How can a small protein grip a surface that mixes exposed backbone, which needs precisely placed hydrogen bonds, with aromatic rings and polar side chains? That is the problem posed by this site on an SCP domain-containing protein from Cyanophyceae, approached here with a 70-residue minibinder. Every structure and every change in binding described below is computed, and none is measured in the lab.

Target sequence: MLTSSSSLAKFNTELLGLTNAERRKAGLPPLQLSAELSQAAQLHAEDMVRNGFFSHTGSDGSKISDRAKAAGYLYSYVGENIAAGYSTPAQTIRQWMGSTGHRRNILKPQYQEIGFGYVSDPSSPYRHYWVQVFGSPR

Starting binder: QPQVVLTEKNVRILGELAAQAGVPFETNSAYNPDDPDDEPDEDKRPVEVNFETKEDMEEMMRLLREYLAQ

Modelled complex:
């Protein structure tokens, strides 16, 4: 069963708060939620569920830079964290902060904006898919 | 604690084997195209894979190695 729109808004709010708490602890300004980056993130989460894969490369061969641009985000920098299998925002952020590459994205000073995607589908291989896309505007 | 790092290619294979065996796991991957150390080739890009138990990890790695040796 796919995630409802109200569940997406709730999880995006929680993910933003958790991400910015980590940035505040590191002495960094908070990231602002971007509708465009969230659209790119959500479409990628849906792609991974629909097409049964786990990758930063979309089923159409798109990279995060292509997906951000397609969503209308004009960027100087972009980055992406993905995860599958964790069932809560708190668990997902904790695991990302425990990983050097994921933590590096979360704590990158150049990023100013962020978007989130999430899908819950009990029939999918991982059930829970999480996407976090970072950006700095051009 | 029980974690392996696999390529995106091998995680795809693992997912199929684990589904057949009924073994759960979680995956993570990070990508930044501006980082020269990040691997651009999707078949070689690293994915962190976490299992509930060491026994699950060892069984799934055995099955994956057997699959790849074909």

Problem: What is the predicted binding outcome of the binder edit S29N?

Solution: A large reduction. Binder S29, in the second strand, lies against target F54, H56 and I82, hydrogen-bonds to H56 and H102, and pairs its backbone with that of I82. Asparagine keeps only contacts with H56, and binder T27, N28 and V47 also lose contacts. The larger amide probably fits poorly and unseats the strand. The starting design stays.

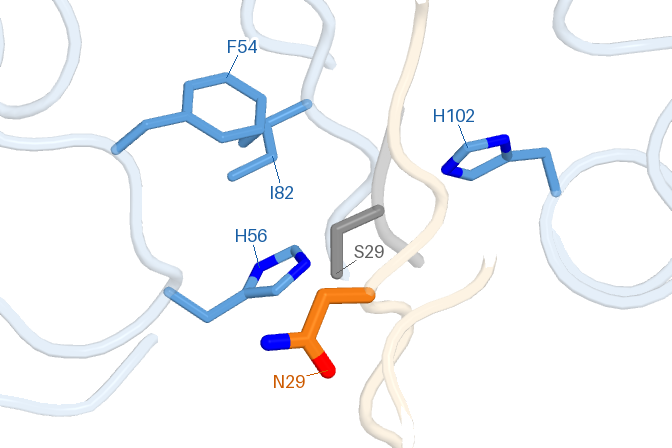
Binder edit S29N, with the old side chain gray, the new one orange, and target F54, H56, I82 and H102 blue. In every panel, a dashed line is a polar contact in that particular model; the text goes by what most predictions agree on, which may be fewer bonds.

Problem: What do E26L and S29R together do to target engagement?

Solution: Engagement is predicted to be far weaker. Binder E26 originally rests on target G85 and Y86, but the variant cannot be placed reliably, so its contacts are unknown. Crowding by arginine at the serine's site is plausible, though the two edits cannot be judged separately. Neither is kept.

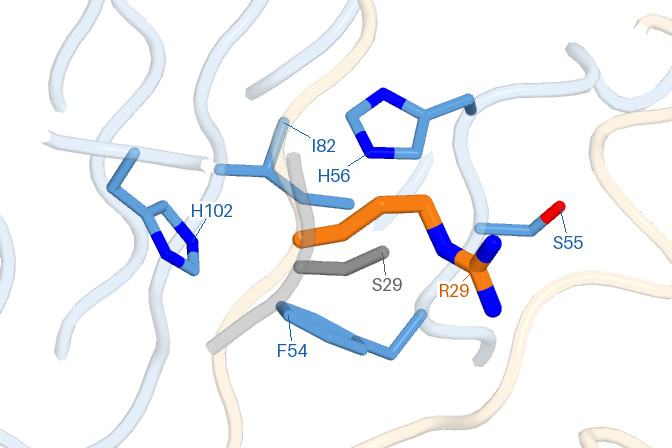
S29R, with the variant laid onto the earlier pose, beside target F54, S55, H56, I82 and H102.

Problem: How does E26A compare with the best design so far?

Solution: It is predicted to do better, and is carried forward. Alanine touches target G85 and Y86 just as glutamate does, so the contacts alone do not explain the gain. It may spare the cost of drawing a charged group partly out of water.

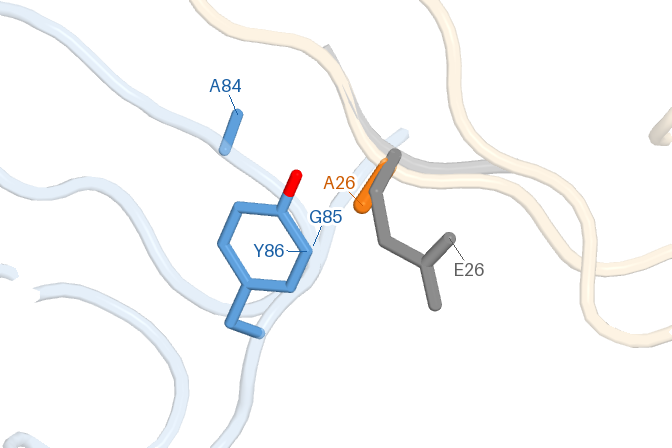
E26A beside target A84, G85 and Y86.

Problem: What binding outcome is expected from A26V?

Solution: A reduction, so alanine stays. Valine still meets target G85 and Y86, and binder P33 and R45 even gain contacts with target I64 and H56, respectively. Nothing there accounts for the decline, but a side chain that branches next to the backbone may sit awkwardly on this patch.

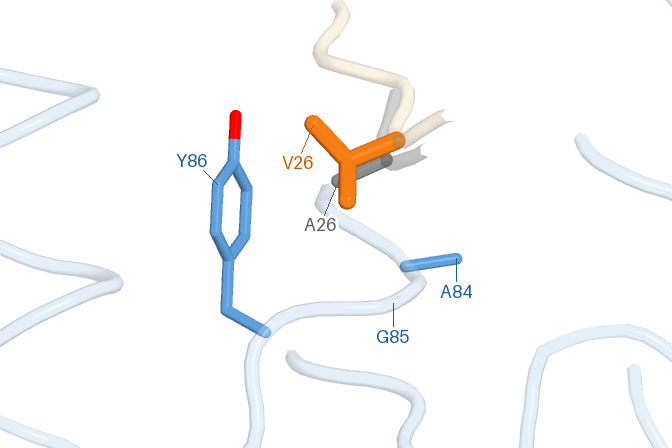
A26V near target A84, G85 and Y86.

Problem: What is the consequence of T27L for target engagement?

Solution: Stronger predicted engagement, and the edit is kept. Leucine preserves threonine's contacts with target F54 and Y126 and its backbone pairing with A84, and now also presses against A84. Next door, binder N28 gains a hydrogen bond to target W96. A larger, wholly nonpolar side chain probably suits the two aromatic rings better than one bearing a hydroxyl.

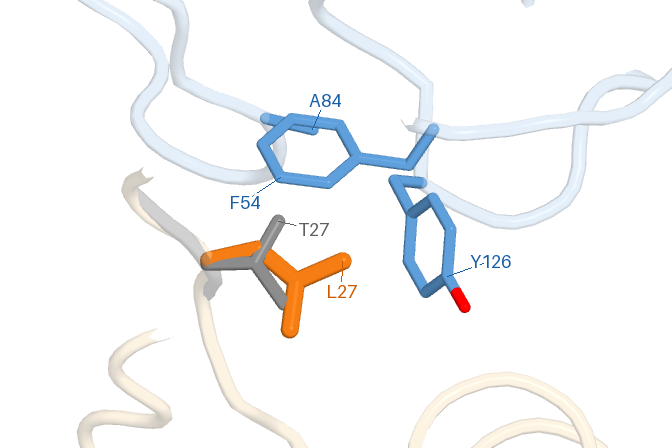
T27L among target F54, A84 and Y126.

Problem: How does A30L fare against the best design so far?

Solution: It is predicted to fall far short and is dropped. Binder A30 nestles against target G101 and H102 while its backbone bonds to H56 and H102. Leucine finds no lasting contact, the binder shifts, and the backbone pairings of binder S29 with target I82 and binder Y31 with target E80 both disappear. There seems to be too little room for leucine with the strand in place.

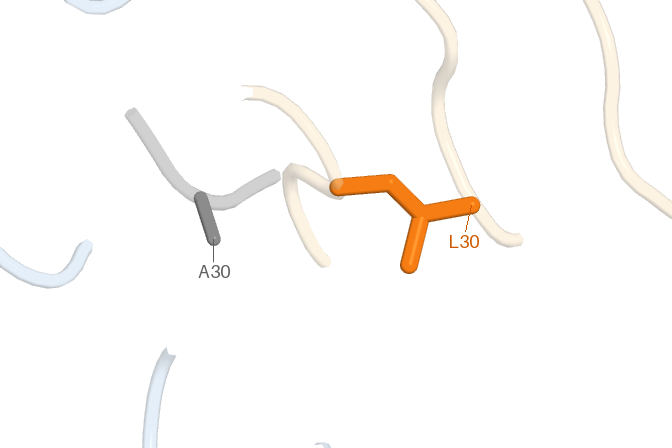
A30L, with the old binder laid onto the new pose and no target residue close enough to be drawn.

Problem: What happens to modelled binding with D35I?

Solution: No meaningful shift. Binder D35, in a loop, forms a salt bridge with target R104, and isoleucine leans on the same arginine instead. Nonpolar contact may compensate for the lost charge pair, or the pair may contribute little. Aspartate stays.

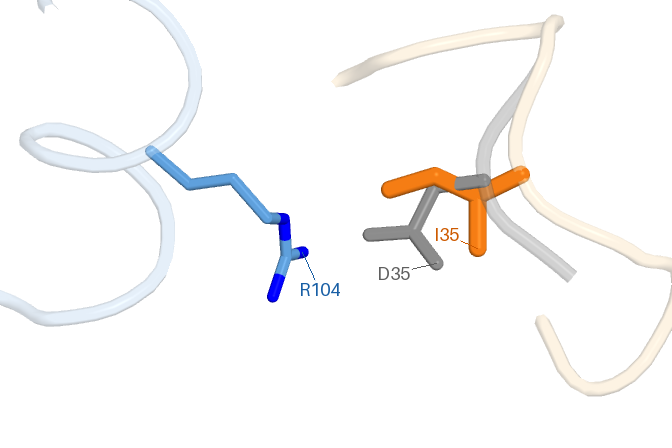
D35I beside target R104.

Problem: How do V11F and S29Q together affect engagement?

Solution: The prediction is much weaker engagement, and both are set aside. Binder V11, in the first helix, only grazes target Y126, whereas phenylalanine lies against both F54 and Y126. Glutamine retains most of the serine's contacts, although its side chain now bonds to the backbone of target H56. Binder E8 loses its packing against target S55. These modest changes hardly explain so large a fall. Strain at binder position 29 would fit the earlier variants, but V11F could also be responsible.

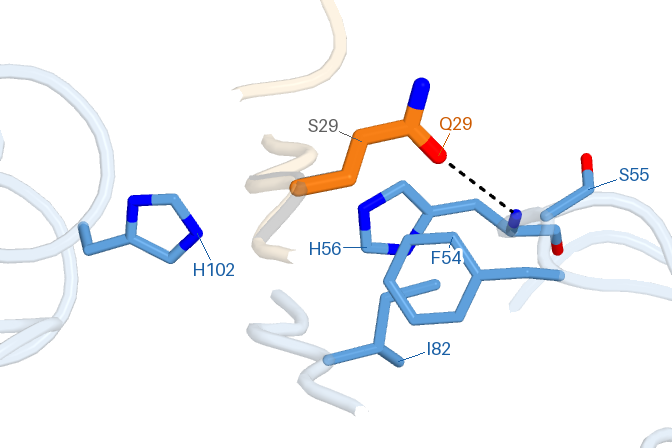
S29Q among target F54, S55, H56, I82 and H102.

Problem: Where does N28M stand relative to the best design so far?

Solution: Ahead of it in the prediction, so methionine is carried forward. Binder N28 contacts target Y86, W96 and H102, hydrogen-bonding to the first two. Methionine gives up those bonds, still touches all three rings and also reaches target Q95. Its flexible, sulfur-containing chain probably gains more from this aromatic pocket than the amide does from bonds it could also make with water.

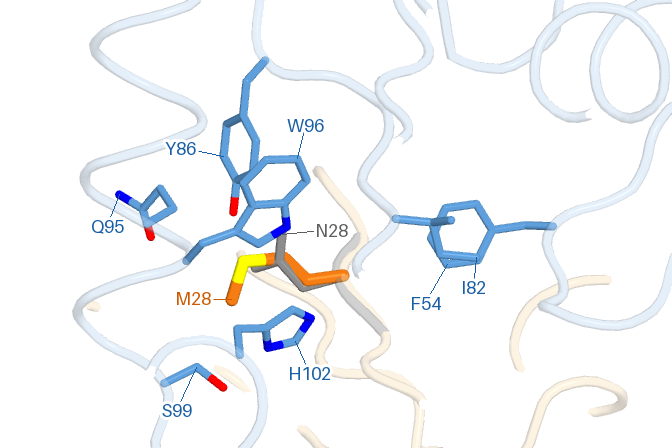
N28M with nearby target residues, including Y86, Q95, W96 and H102.

Problem: What is the computed binding outcome of A26D?

Solution: A reduction, and alanine remains. Aspartate keeps the contacts with target G85 and Y86, while elsewhere binder E42 loses a salt bridge to target K63. Since glutamate also trails alanine, this spot probably disfavors negative charge.

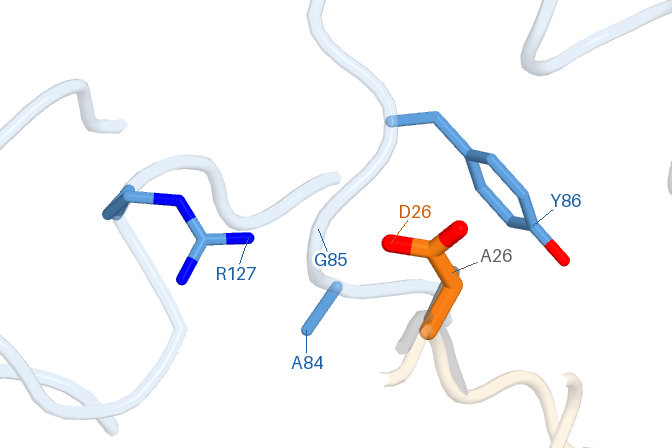
A26D near target A84, G85, Y86 and R127.

Problem: What does F25Y mean for target engagement?

Solution: Essentially no change is predicted. Binder F25, in the loop before the second strand, rests against target Y126. Tyrosine does the same and adds a hydrogen bond to it, which may merely replace a bond to water. The edit is not adopted.

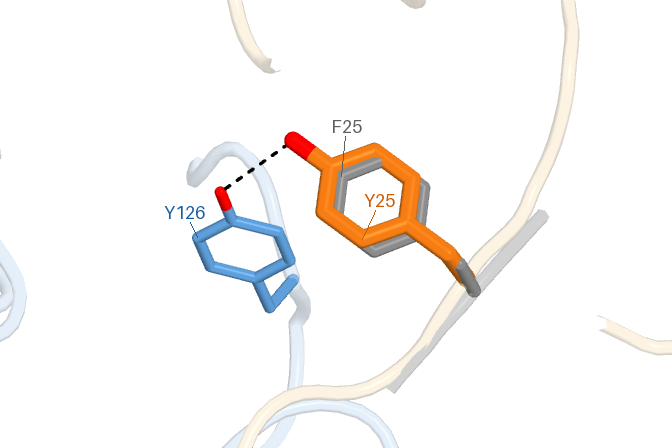
F25Y beside target Y126.

Problem: How does Y31T measure up to the best design so far?

Solution: It is expected roughly to match it, so tyrosine stays. Binder Y31, at the end of the second strand, lies against target H56 and I64, while threonine touches H56 and E80. Both make backbone hydrogen bonds to target E80 and N105, suggesting that the backbone matters more here than the ring.

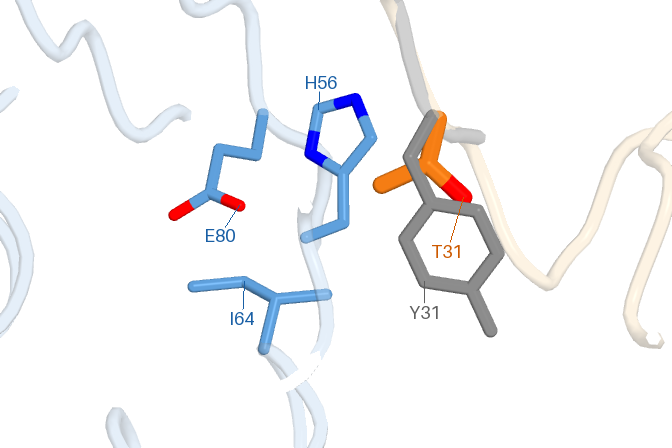
Y31T among target H56, I64 and E80.

Problem: What binding outcome is predicted for A30T?

Solution: No appreciable shift, and alanine is retained. Threonine stays against target G101 and H102, loses the backbone bond to H102 and adds hydrogen bonds to target N81 and N105. Unlike leucine, it appears compact enough to fit, with polar partners available for its hydroxyl.

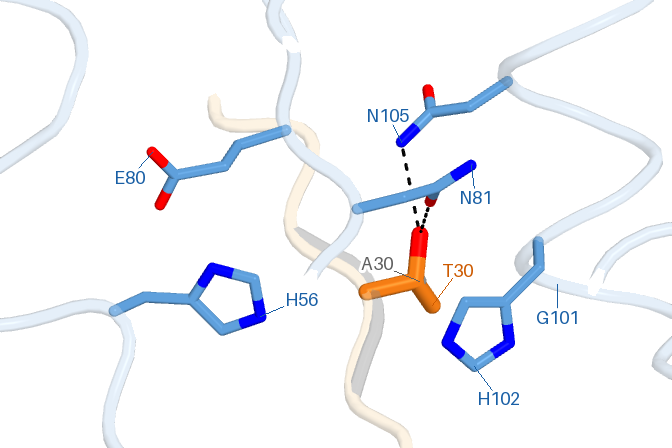
A30T among target H56, E80, N81, G101, H102 and N105.

Problem: What follows for engagement from A26M?

Solution: Modelled engagement is about the same, so the edit is not kept. Methionine touches target Y86 but no longer G85, and binder E8 and E42 rearrange their contacts. Length alone is therefore unlikely to be the trouble at this position, where a neutral, unbranched chain is tolerated.

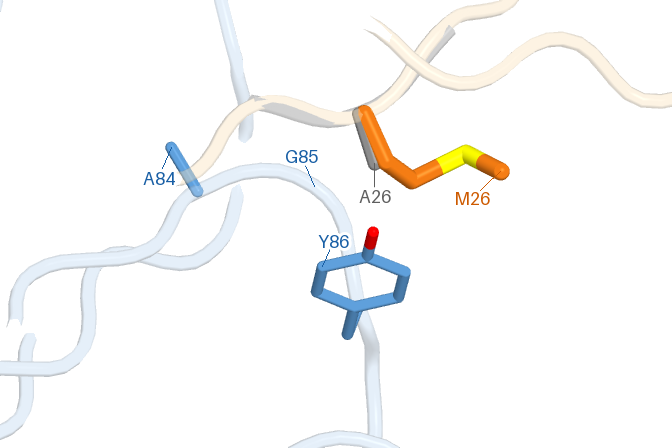
A26M near target A84, G85 and Y86.

Problem: How does the variant with E8K and F25I compare with the best design so far?

Solution: It is predicted to outperform it, and both edits are kept. Binder E8, in the first helix, hydrogen-bonds to target S55, whereas lysine only brushes F54 and S55. Isoleucine takes over phenylalanine's contact with target Y126. Meanwhile binder E42 leaves target T57 to bond with S55 and the backbone of H56. A similar move accompanies A26M without benefit, so the contacts offer no clear explanation, and neither edit can be credited alone.

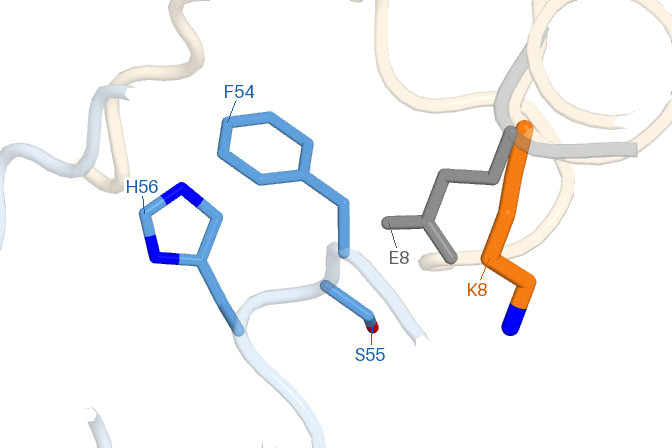
E8K near target F54, S55 and H56.

Problem: What is the expected binding outcome of Y31L?

Solution: No real difference, and tyrosine stays. Leucine keeps the contacts with target H56, I64 and E80 and the backbone bonds to E80 and N105, although binder A30 loses its bond to target H56. As with threonine, the aromatic ring seems dispensable.

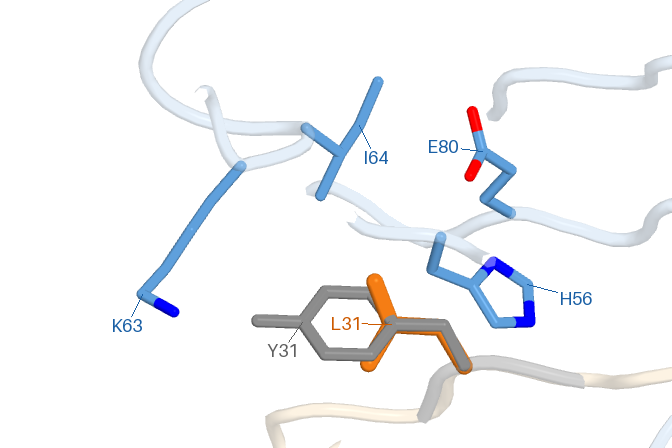
Y31L among target H56, K63, I64 and E80.

The best design overall carries E8K, F25I, E26A, T27L and N28M. It ranks far above the start in predicted binding, and its interface is modelled with confidence.

Final binder: QPQVVLTKKNVRILGELAAQAGVPIALMSAYNPDDPDDEPDEDKRPVEVNFETKEDMEEMMRLLREYLAQ

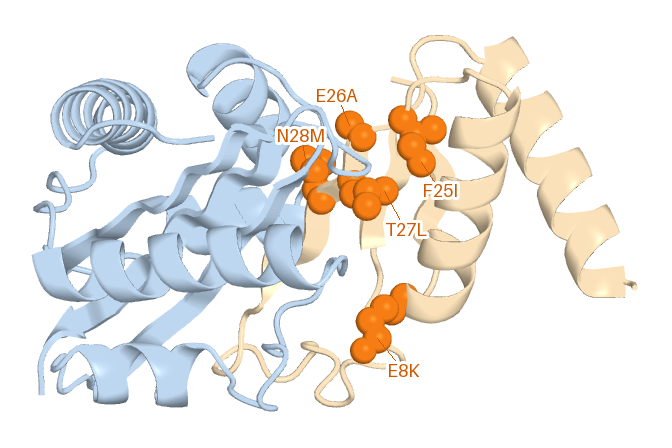
The final complex, with the target pale blue, the binder pale orange and the side chains that differ from the start as orange spheres.

What, then, does this target want from a binder? The predictions favor a strand whose positions 27, 29 and 31 pair backbone to backbone with target A84, I82 and E80. Along it, they favor nonpolar side chains against the aromatic patches: leucine at binder position 27 for target F54 and Y126, and methionine at 28 for target Y86, W96 and H102. Near target H56 they favor small residues, with serine at binder position 29 and alanine or threonine at 30. Every variant with a larger residue at 29, or leucine at 30, fares far worse.

At binder position 26, alanine or methionine is preferred to valine or an acid. Lysine at 8 and isoleucine at 25 are supported only as a pair, while positions 31 and 35 tolerate the replacements tried. Extra hydrogen bonds do not by themselves improve predicted binding, and the main thing to avoid is bulk that disturbs the paired strand.